The target is a DUF2835 domain-containing protein from Colwelliaceae, and the sequence shown may be just one domain of it. Its binding site is mostly helical, with adjoining loops, and mixes aromatic side chains and methionines with charged ones.

Target sequence: MKYYFSLYISREDFMPYYTGRVSTVVTRATNGQRVQFPAMYLRKFMTNSGVKGHFCLETDNNKFISLEKI

Starting antibody Fv: VH: EVQLVESGGGLVQPGGSLRLSCAASGFTFSSFAMTWVRQAPGKGLEWVSVITQDGSTYYADSVKGRFTISRHNSKNTLFLQMNSLRAEDTAVYYCARLTIGRQLDVWGQGTTVTVSS VL: DIQMTQSPSSLSASVGDRVTITCRASQSIDLFLNWYQQKPGKAPKLLIFAADYRQTGAPSRFSGSGSGTDFTLTISSLQPEDFATYYCQQDYGDYKVTFGQGTKLEIK

The two are predicted to dock like this:
């Protein structure tokens, strides 16, 4: 199952995830569904602007397959 | 309150083996990647190995094939099995916790390994 | 592998001085650089992460800057407890990590 969503998290607002104080991200996909996934999968997308862009989360039976920036 | 305590260091001959342990407390051990970093006498820090939350392992080229990192999450313990030891493996070995960002935010006090004839 | 080169290797300074230490990566590591302080006989201690964020408990006189390949640690007004060895460390890409060779900061 693929879920599409946007994130616009400033660098400052991402720090609780980066340091591990908050371990999960909760957001809403374009199809209206609430998606929740481990914050560790966003680390590679952090820049000086934070974590910003459009993403595709792929799962199989609620198990993580991949997270890609599109 | 977060604490890491290494043990198992000692004197060993070249070609020998040694197993280091790191006992973790004060945090949810299974939620963090863990690492070993060593420091030879009078020298800088050298990364040795990492084990992720899900058990994936990574090694520095200088120890690959000789050292094995492992973890027992139910016992809050990190291990480093060191085989085929060489004089250049002589160092203080630190265990450390990696955050999601992979900074090493908590360190143990180290255990000393001396490889000498 | 990504090599980290610190400059200078050692430095003498007086209490109250402004001190800068540099770290250069062999390829771009974006902002994925950390700084550690180590005092003799002690484990290293994280000071700065993500190039410029201060770790909880690190004094405000410590600041980091840079991105890409060139990074700087600055101590705005040196205190007696700041005499130590400082290491940079990259955490770009996979879990393979490298440290700079260290910069020893000594009292003049």
């Amino acid at each position: 199952m693929k879920y599409y969503f946007s994130l616009y998290i400033s660098r400052e607002d991402f720090m609780p995830y980066y340091t591990g104080r908050v371990s999960t991200v909760v957001t809403r996909a374009t199809n209206g569904q609430r998606v929740q996934f481990p914050a560790m999968y966003l680390r590679k997308f952090m820049t000086n602007s934070g974590v910003k862009g459009h993403f595709c989360l792929e799962t199989d039976n609620n198990k993580f397959i991949s997270l890609e920036k599109i | 309150e977060v604490q890491l305590v290494e043990s198992g260091g000692g004197l060993v001959q070249p070609g020998g083996s040694l197993r280091l342990s790191c006992a973790a407390s004060g945090f949810t051990f299974s939620s963090f990647a863990m690492t070993w970093v060593r420091q030879a006498p009078g020298k800088g820090l050298e990364w040795v190995s990492v084990i992720t939350q899900d058990g994936s392992t990574y090694y520095a080229d200088s120890v690959k094939g000789r050292f094995t990192i492992s973890r027992h999450n139910s016992k809050n313990t990190l291990f480093l099995q060191m085989n085929s030891l060489r004089a250049e493996d002589t160092a203080v070995y630190y265990c450390a916790r990696l955050t999601i960002g992979r900074q090493l935010d908590v360190w143990g006090q180290g255990t000393t390994v001396t490889v000498s004839s | 592998d990504i090599q980290m080169t610190q400059s200078p290797s050692s430095l003498s300074a007086s209490v109250g001085d402004r001190v800068t230490i540099t770290c250069r990566a062999s390829q771009s590591i974006d902002l994925f650089l950390n700084w550690y302080q180590q005092k003799p006989g002690k484990a290293p201690k994280l000071l700065i992460f993500a190039a410029d964020y201060r770790q909880t408990g690190a004094p405000s006189r410590f600041s980091g800057s840079g991105s890409g390949t060139d990074f700087t640690l600055t101590i705005s007004s040196l205190q007696p407890e700041d005499f130590a060895t400082y290491y940079c460390q990259q955490d770009y890409g996979d879990y393979k990590v490298t440290f700079g060779q260290g910069t020893k900061l000594e009292i003049k």

Every structure and binding outcome here is a computer prediction, not a measurement. Heavy-chain residues carry the prefix H:, light-chain residues carry L:, and target residues have no prefix. Numbering runs sequentially along each chain.

At the outset, CDR-H3 lies against Y18, T19, A39, M40 and R43, while the light chain reaches R11, E12, M15, Y18, T19, R43 and the loop from M46 to N48. Each step is compared with the current lead, beginning with this design.

Would a variant with G to D at position H:101 and F to L at position L:49 be predicted to bind less well than the current lead? Yes, far less well. In CDR-H3, H:G101 hydrogen-bonds through its backbone to Y18 and R43, and the framework residue L:F49 rests on M15, Y18 and T19. The variant has no reliable bound structure. Aspartate may crowd the close backbone approach while leucine covers less surface, but the effects cannot be separated.

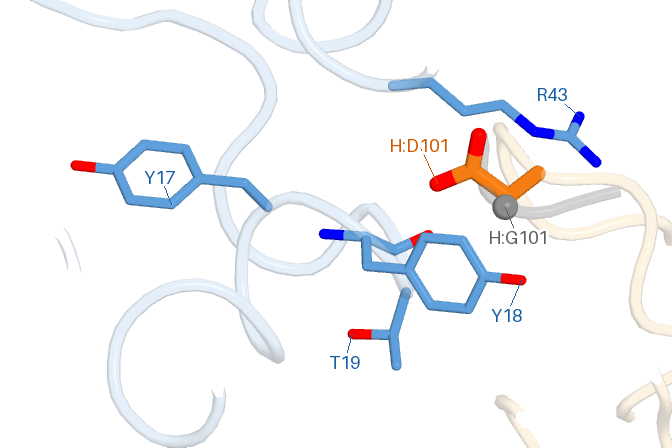
G to D at position H:101 beside Y17, Y18, T19 and R43, with the old residue in gray, the new in orange and the target's residues in blue. Throughout, dashed lines are the polar contacts of just the one model drawn; some don't hold up in repeat predictions, and the text doesn't count them.

Suppose we can only afford variants predicted to improve binding. Does D to L at position L:52 with Y to P at position L:53 qualify? It doesn't; predicted binding drops steeply. In CDR-L2, L:D52 forms a salt bridge with R11, and L:Y53 lies on R11 and M15 while hydrogen-bonding to E12. Neither new side chain can supply those polar bonds, and no convincing complex emerges.

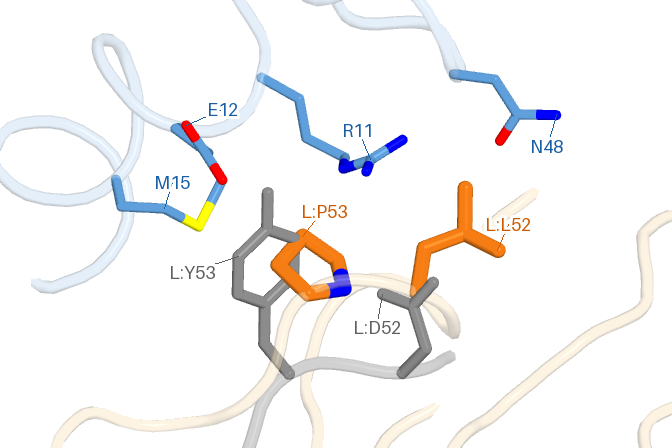
D to L at position L:52 and Y to P at position L:53, near R11, E12, M15 and N48.

Is predicted binding lower or higher after Y to L at position L:53 alone? Much lower. Again the antibody finds no dependable placement. Leucine is hydrophobic but lacks tyrosine's flat ring and hydroxyl, so the packing on R11 and M15, the bonding to E12, or both probably matter.

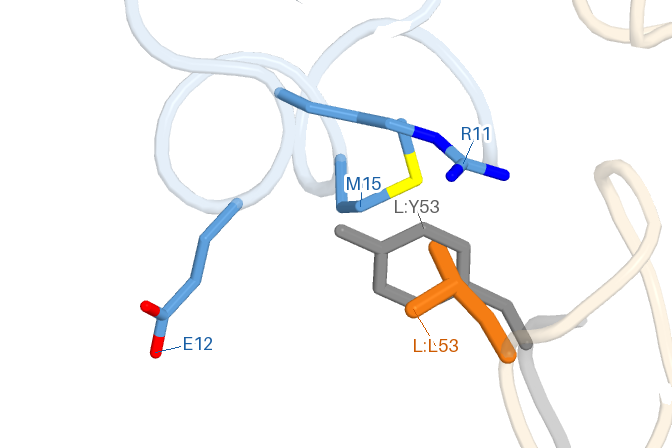
Y to L at position L:53, with R11, E12 and M15.

Would G to R at position H:101 with Y to N at position L:95 be expected to weaken binding? Yes, severely. The model cannot settle on a complex. L:Y95, in CDR-L3, only grazes M40, so suspicion falls on the arginine, which brings bulk and positive charge close to R43.

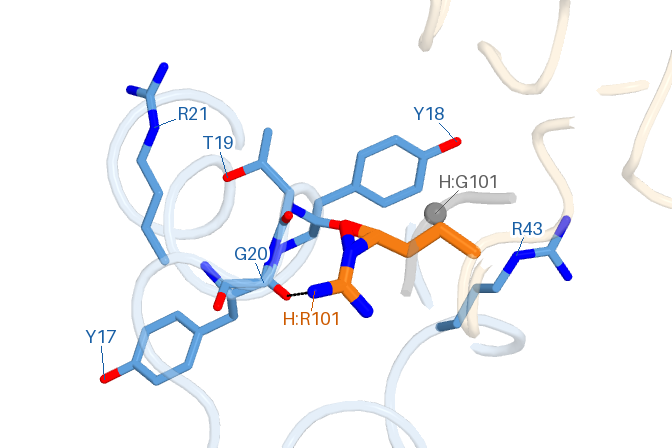
G to R at position H:101, among Y17, Y18, T19, G20, R21 and R43.

Does G to L at position H:101, by itself, qualify as an improvement? It doesn't; predicted binding falls sharply. Acidic, basic and now neutral replacements have all left the bound structure uncertain. This isolated mutation suggests that the backbone's approach to Y18 needs glycine's small size or flexibility.

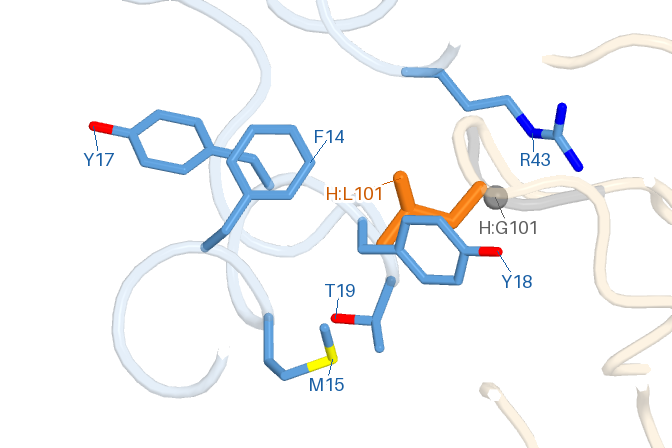
G to L at position H:101, laid onto the earlier design's pose, with F14, M15, Y17, Y18, T19 and R43.

Is predicted binding lower or higher after L to F at position L:31? Higher, and this becomes the current lead. In CDR-L1, leucine touches R11, M46, T47 and N48. Phenylalanine keeps T47 and N48 and trades the others for F14 and Y18, plausibly a better fit of ring against rings. Meanwhile H:I100 gains packing on Y18 and R43, although H:G101 loses some hydrogen bonding to them.

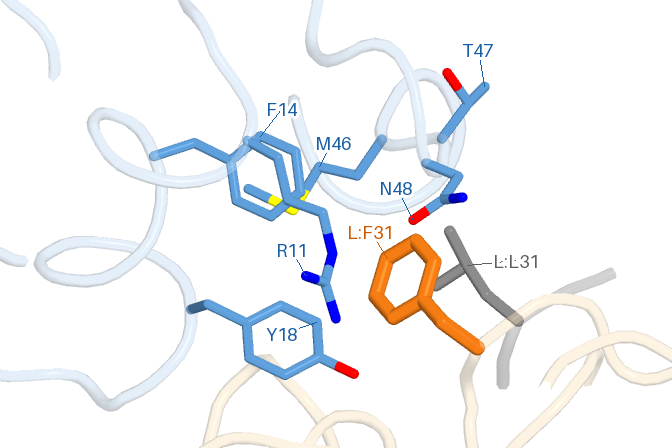
L to F at position L:31, surrounded by R11, F14, Y18, M46, T47 and N48.

Would F to N at position L:31 with Y to F at position L:53 be predicted to bind less well? Yes, far less well, with no trustworthy complex. Small, polar asparagine is a poor substitute for a ring against F14 and Y18, and phenylalanine lacks the hydroxyl that can bond to E12. Either loss could contribute.

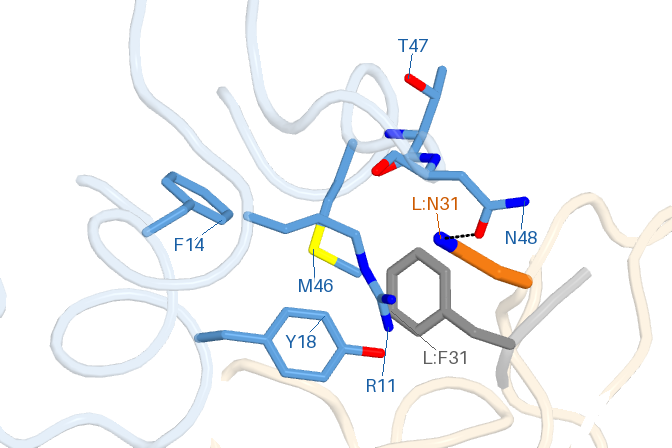
F to N at position L:31, with R11, F14, Y18, M46, T47 and N48.

Does D to N at position L:30 with F to Y at position L:49 earn a place in our budget? It doesn't; predicted binding goes down. Either residue at L:30, in CDR-L1, merely brushes T47 and N48. The new tyrosine keeps Y18 and T19 and adds M15, while H:Q103 and L:D91 gain hydrogen bonds to Y18. These added contacts leave the decline unexplained.

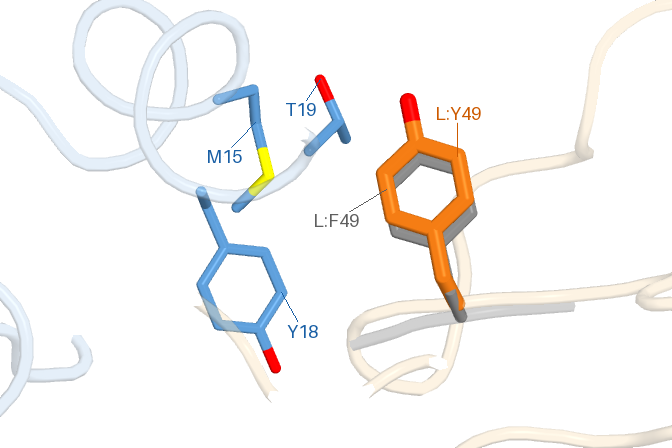
F to Y at position L:49, next to M15, Y18 and T19.

Is computed binding lower or higher after F to W at position L:31? Lower. Tryptophan retains phenylalanine's partners, reaches R11 and hydrogen-bonds to N48, but L:A50 in CDR-L2 loses its packing on Y18. The larger ring may gain its own contacts at the expense of a neighbor's fit.

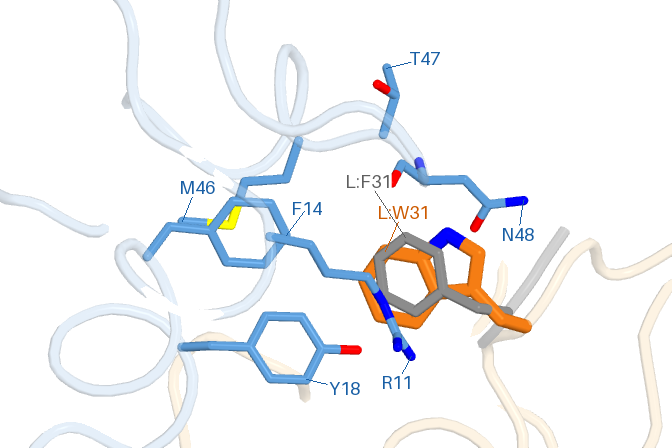
F to W at position L:31, amid R11, F14, Y18, M46, T47 and N48.

Would D to N at position H:105 with F to Y at position L:32 be expected to bind less well? Yes, by a wide margin. H:105, in CDR-H3, goes from no stable contact to skimming T19. Tyrosine at L:32, in CDR-L1, still lies on Y18 and R43, but L:F31 leaves F14 and Y18 for M46, and L:A50 also loses Y18. The added hydroxyl may disturb this aromatic cluster, though the heavy-chain mutation could also be responsible.

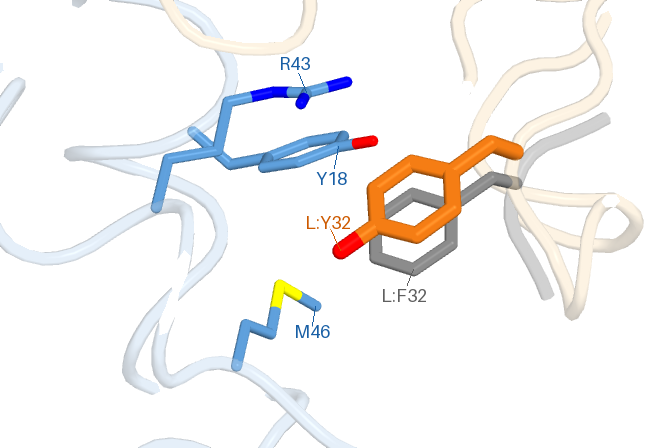
F to Y at position L:32, alongside Y18, R43 and M46.

Does I to Q at position H:100 with D to W at position L:91 qualify? It doesn't; predicted binding is far weaker. Isoleucine in CDR-H3 spans Y17, Y18, A39, M40 and R43, whereas glutamine packs only on G20 and M40 and bonds to the backbone of Y17. Tryptophan in CDR-L3 keeps the backbone hydrogen bond to R43 but forfeits the salt bridge. H:Q103 and L:F49 also slip off Y18, so lost packing is a likely contributor.

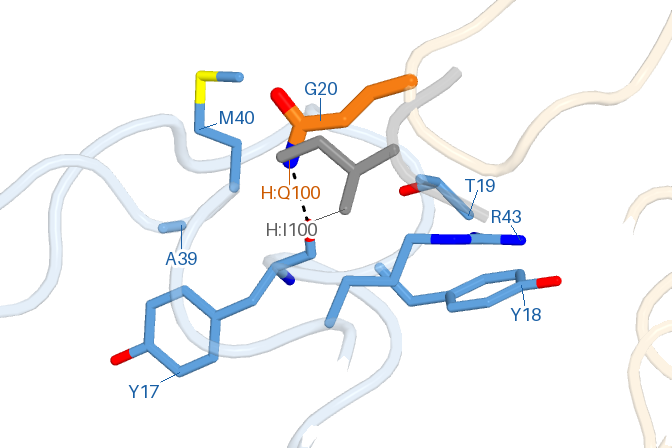
I to Q at position H:100, with Y17, Y18, T19, G20, A39, M40 and R43.

Is predicted binding lower or higher after D to N at both positions L:30 and L:52? Lower. L:N30 gains a hydrogen bond to N48, but the salt bridge from L:52 to R11 becomes a plain hydrogen bond, and L:Y53 loses its bond to E12. R11 may prefer a charged partner, although the mutation at L:30 features in an earlier decline too.

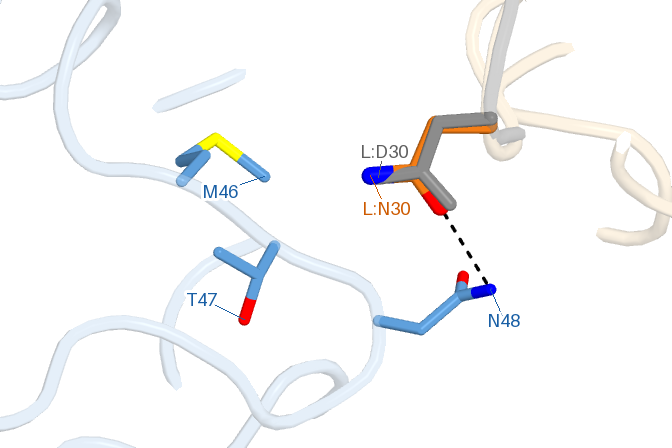
D to N at position L:30, near M46, T47 and N48.

Would R to L at position H:102 be predicted to weaken binding? Yes, it would. This CDR-H3 arginine sits against R43, so removing the like charge looks attractive. Leucine still packs there, and some backbone bonds appear nearby, but L:F32 loses R43, L:A50 loses Y18, and the salt bridge from L:D91 to R43 disappears. The arginine may help organize its neighbors.

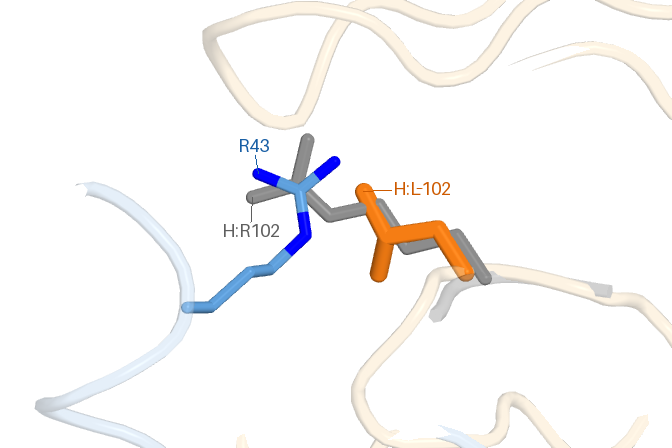
R to L at position H:102, beside R43.

Is F to L at position H:32 with Y to D at position L:53 worth our budget? It isn't; predicted binding plunges, and no credible complex remains. H:F32, in CDR-H1, has only a glancing contact with G20. The likelier cause is aspartate, which removes the ring from R11 and M15 and puts negative charge near E12.

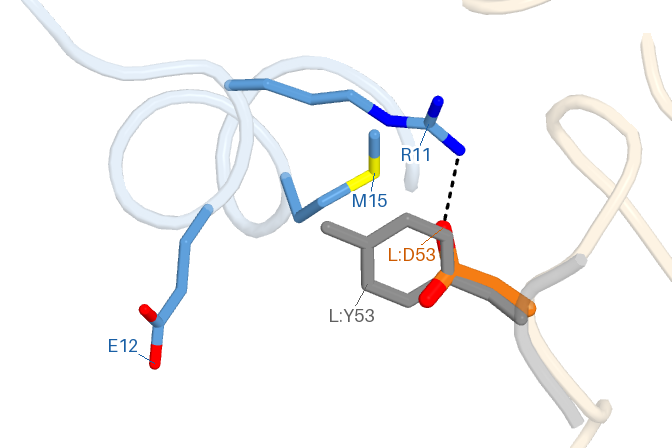
Y to D at position L:53, with R11, E12 and M15.

Is predicted binding lower or higher after T to N at position H:99 with Y to F at position L:53? Lower. Asparagine in CDR-H3 keeps threonine's packing on T19 and adds a bond to its backbone. Phenylalanine still rests on R11, E12 and M15 but loses the hydrogen bond to E12, a plausible cost. The complex survives this time, suggesting that a ring at L:53 can hold it and that asparagine at L:31 contributed to the earlier collapse.

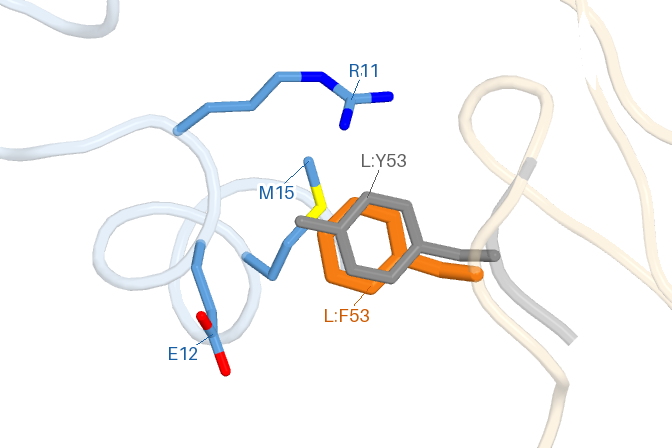
Y to F at position L:53, against R11, E12 and M15.

Would L to M at position H:104 with D to E at position L:94 be predicted to bind less well? No, it is expected to bind better, and both mutations enter the current lead. Neither position, in CDR-H3 and CDR-L3 respectively, touches the target consistently before or after. H:G101 regains its backbone bond to R43 while H:I100 loses packing there. The contacts do not clearly explain the gain, which may come from subtle changes in loop shape.

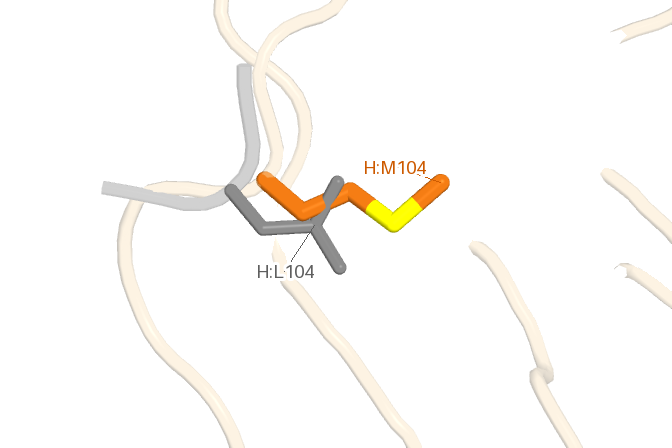
L to M at position H:104, with no target residue close enough to be drawn.

Does T to P at position H:99 with D to T at position L:91 qualify? It qualifies; predicted binding goes up, and both mutations are kept. Proline stays on T19 but gives up a hydrogen bond to the backbone of Y18. Threonine retains the backbone bond to R43 without the salt bridge, and H:I100 packs on R43 again. Proline may stiffen CDR-H3 in a useful shape, though neither mutation can be credited alone. The salt bridge appears dispensable in this setting.

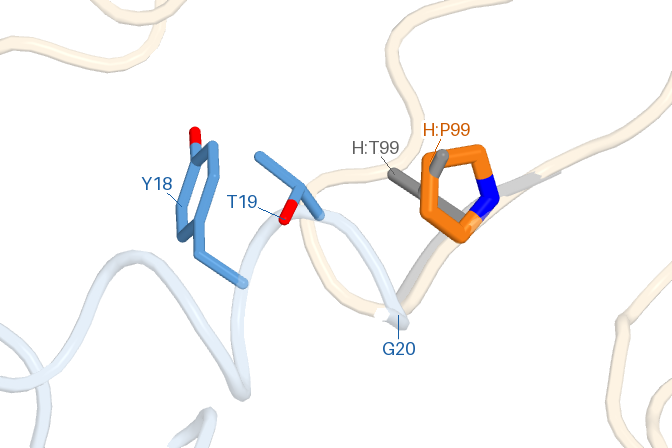
T to P at position H:99, near Y18, T19 and G20.

This design is the best overall. It carries H:P99, H:M104, L:F31, L:T91 and L:E94, has a confidently modelled interface, and is predicted to bind far better than the starting antibody.

Final sequence: VH: EVQLVESGGGLVQPGGSLRLSCAASGFTFSSFAMTWVRQAPGKGLEWVSVITQDGSTYYADSVKGRFTISRHNSKNTLFLQMNSLRAEDTAVYYCARLPIGRQMDVWGQGTTVTVSS VL: DIQMTQSPSSLSASVGDRVTITCRASQSIDFFLNWYQQKPGKAPKLLIFAADYRQTGAPSRFSGSGSGTDFTLTISSLQPEDFATYYCQQTYGEYKVTFGQGTKLEIK

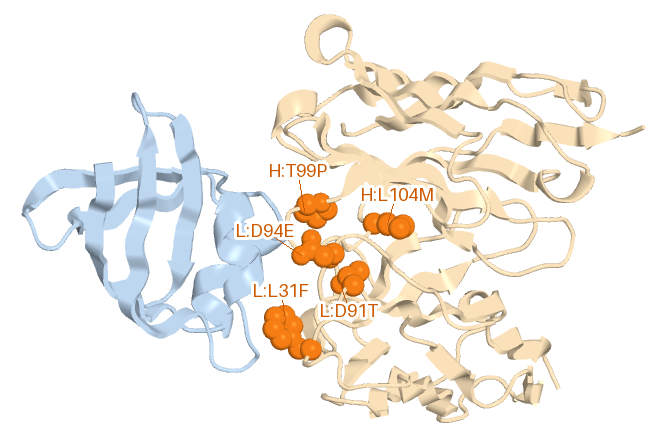
The whole final complex, with the target in pale blue, the binder in pale orange and the side chains that differ from the start as orange spheres.

So what does this target want? The predictions favor close packing around Y18 and R43, with glycine at H:101 for the backbone approach and a hydrophobic side chain such as isoleucine at H:100. They favor phenylalanine over leucine or tryptophan at L:31, beside F14 and Y18, and tyrosine at L:53 to cover R11 and M15 and bond to E12. Arginine at H:102 is worth keeping despite its charge.

Evidence from paired mutations, which is less certain, supports phenylalanine at L:32 and L:49, an acid at L:52 facing R11, and proline at H:99 together with threonine at L:91. The predictions argue against bulk at H:101, removing the ring at L:53, and chasing extra contacts that loosen the packing around Y18.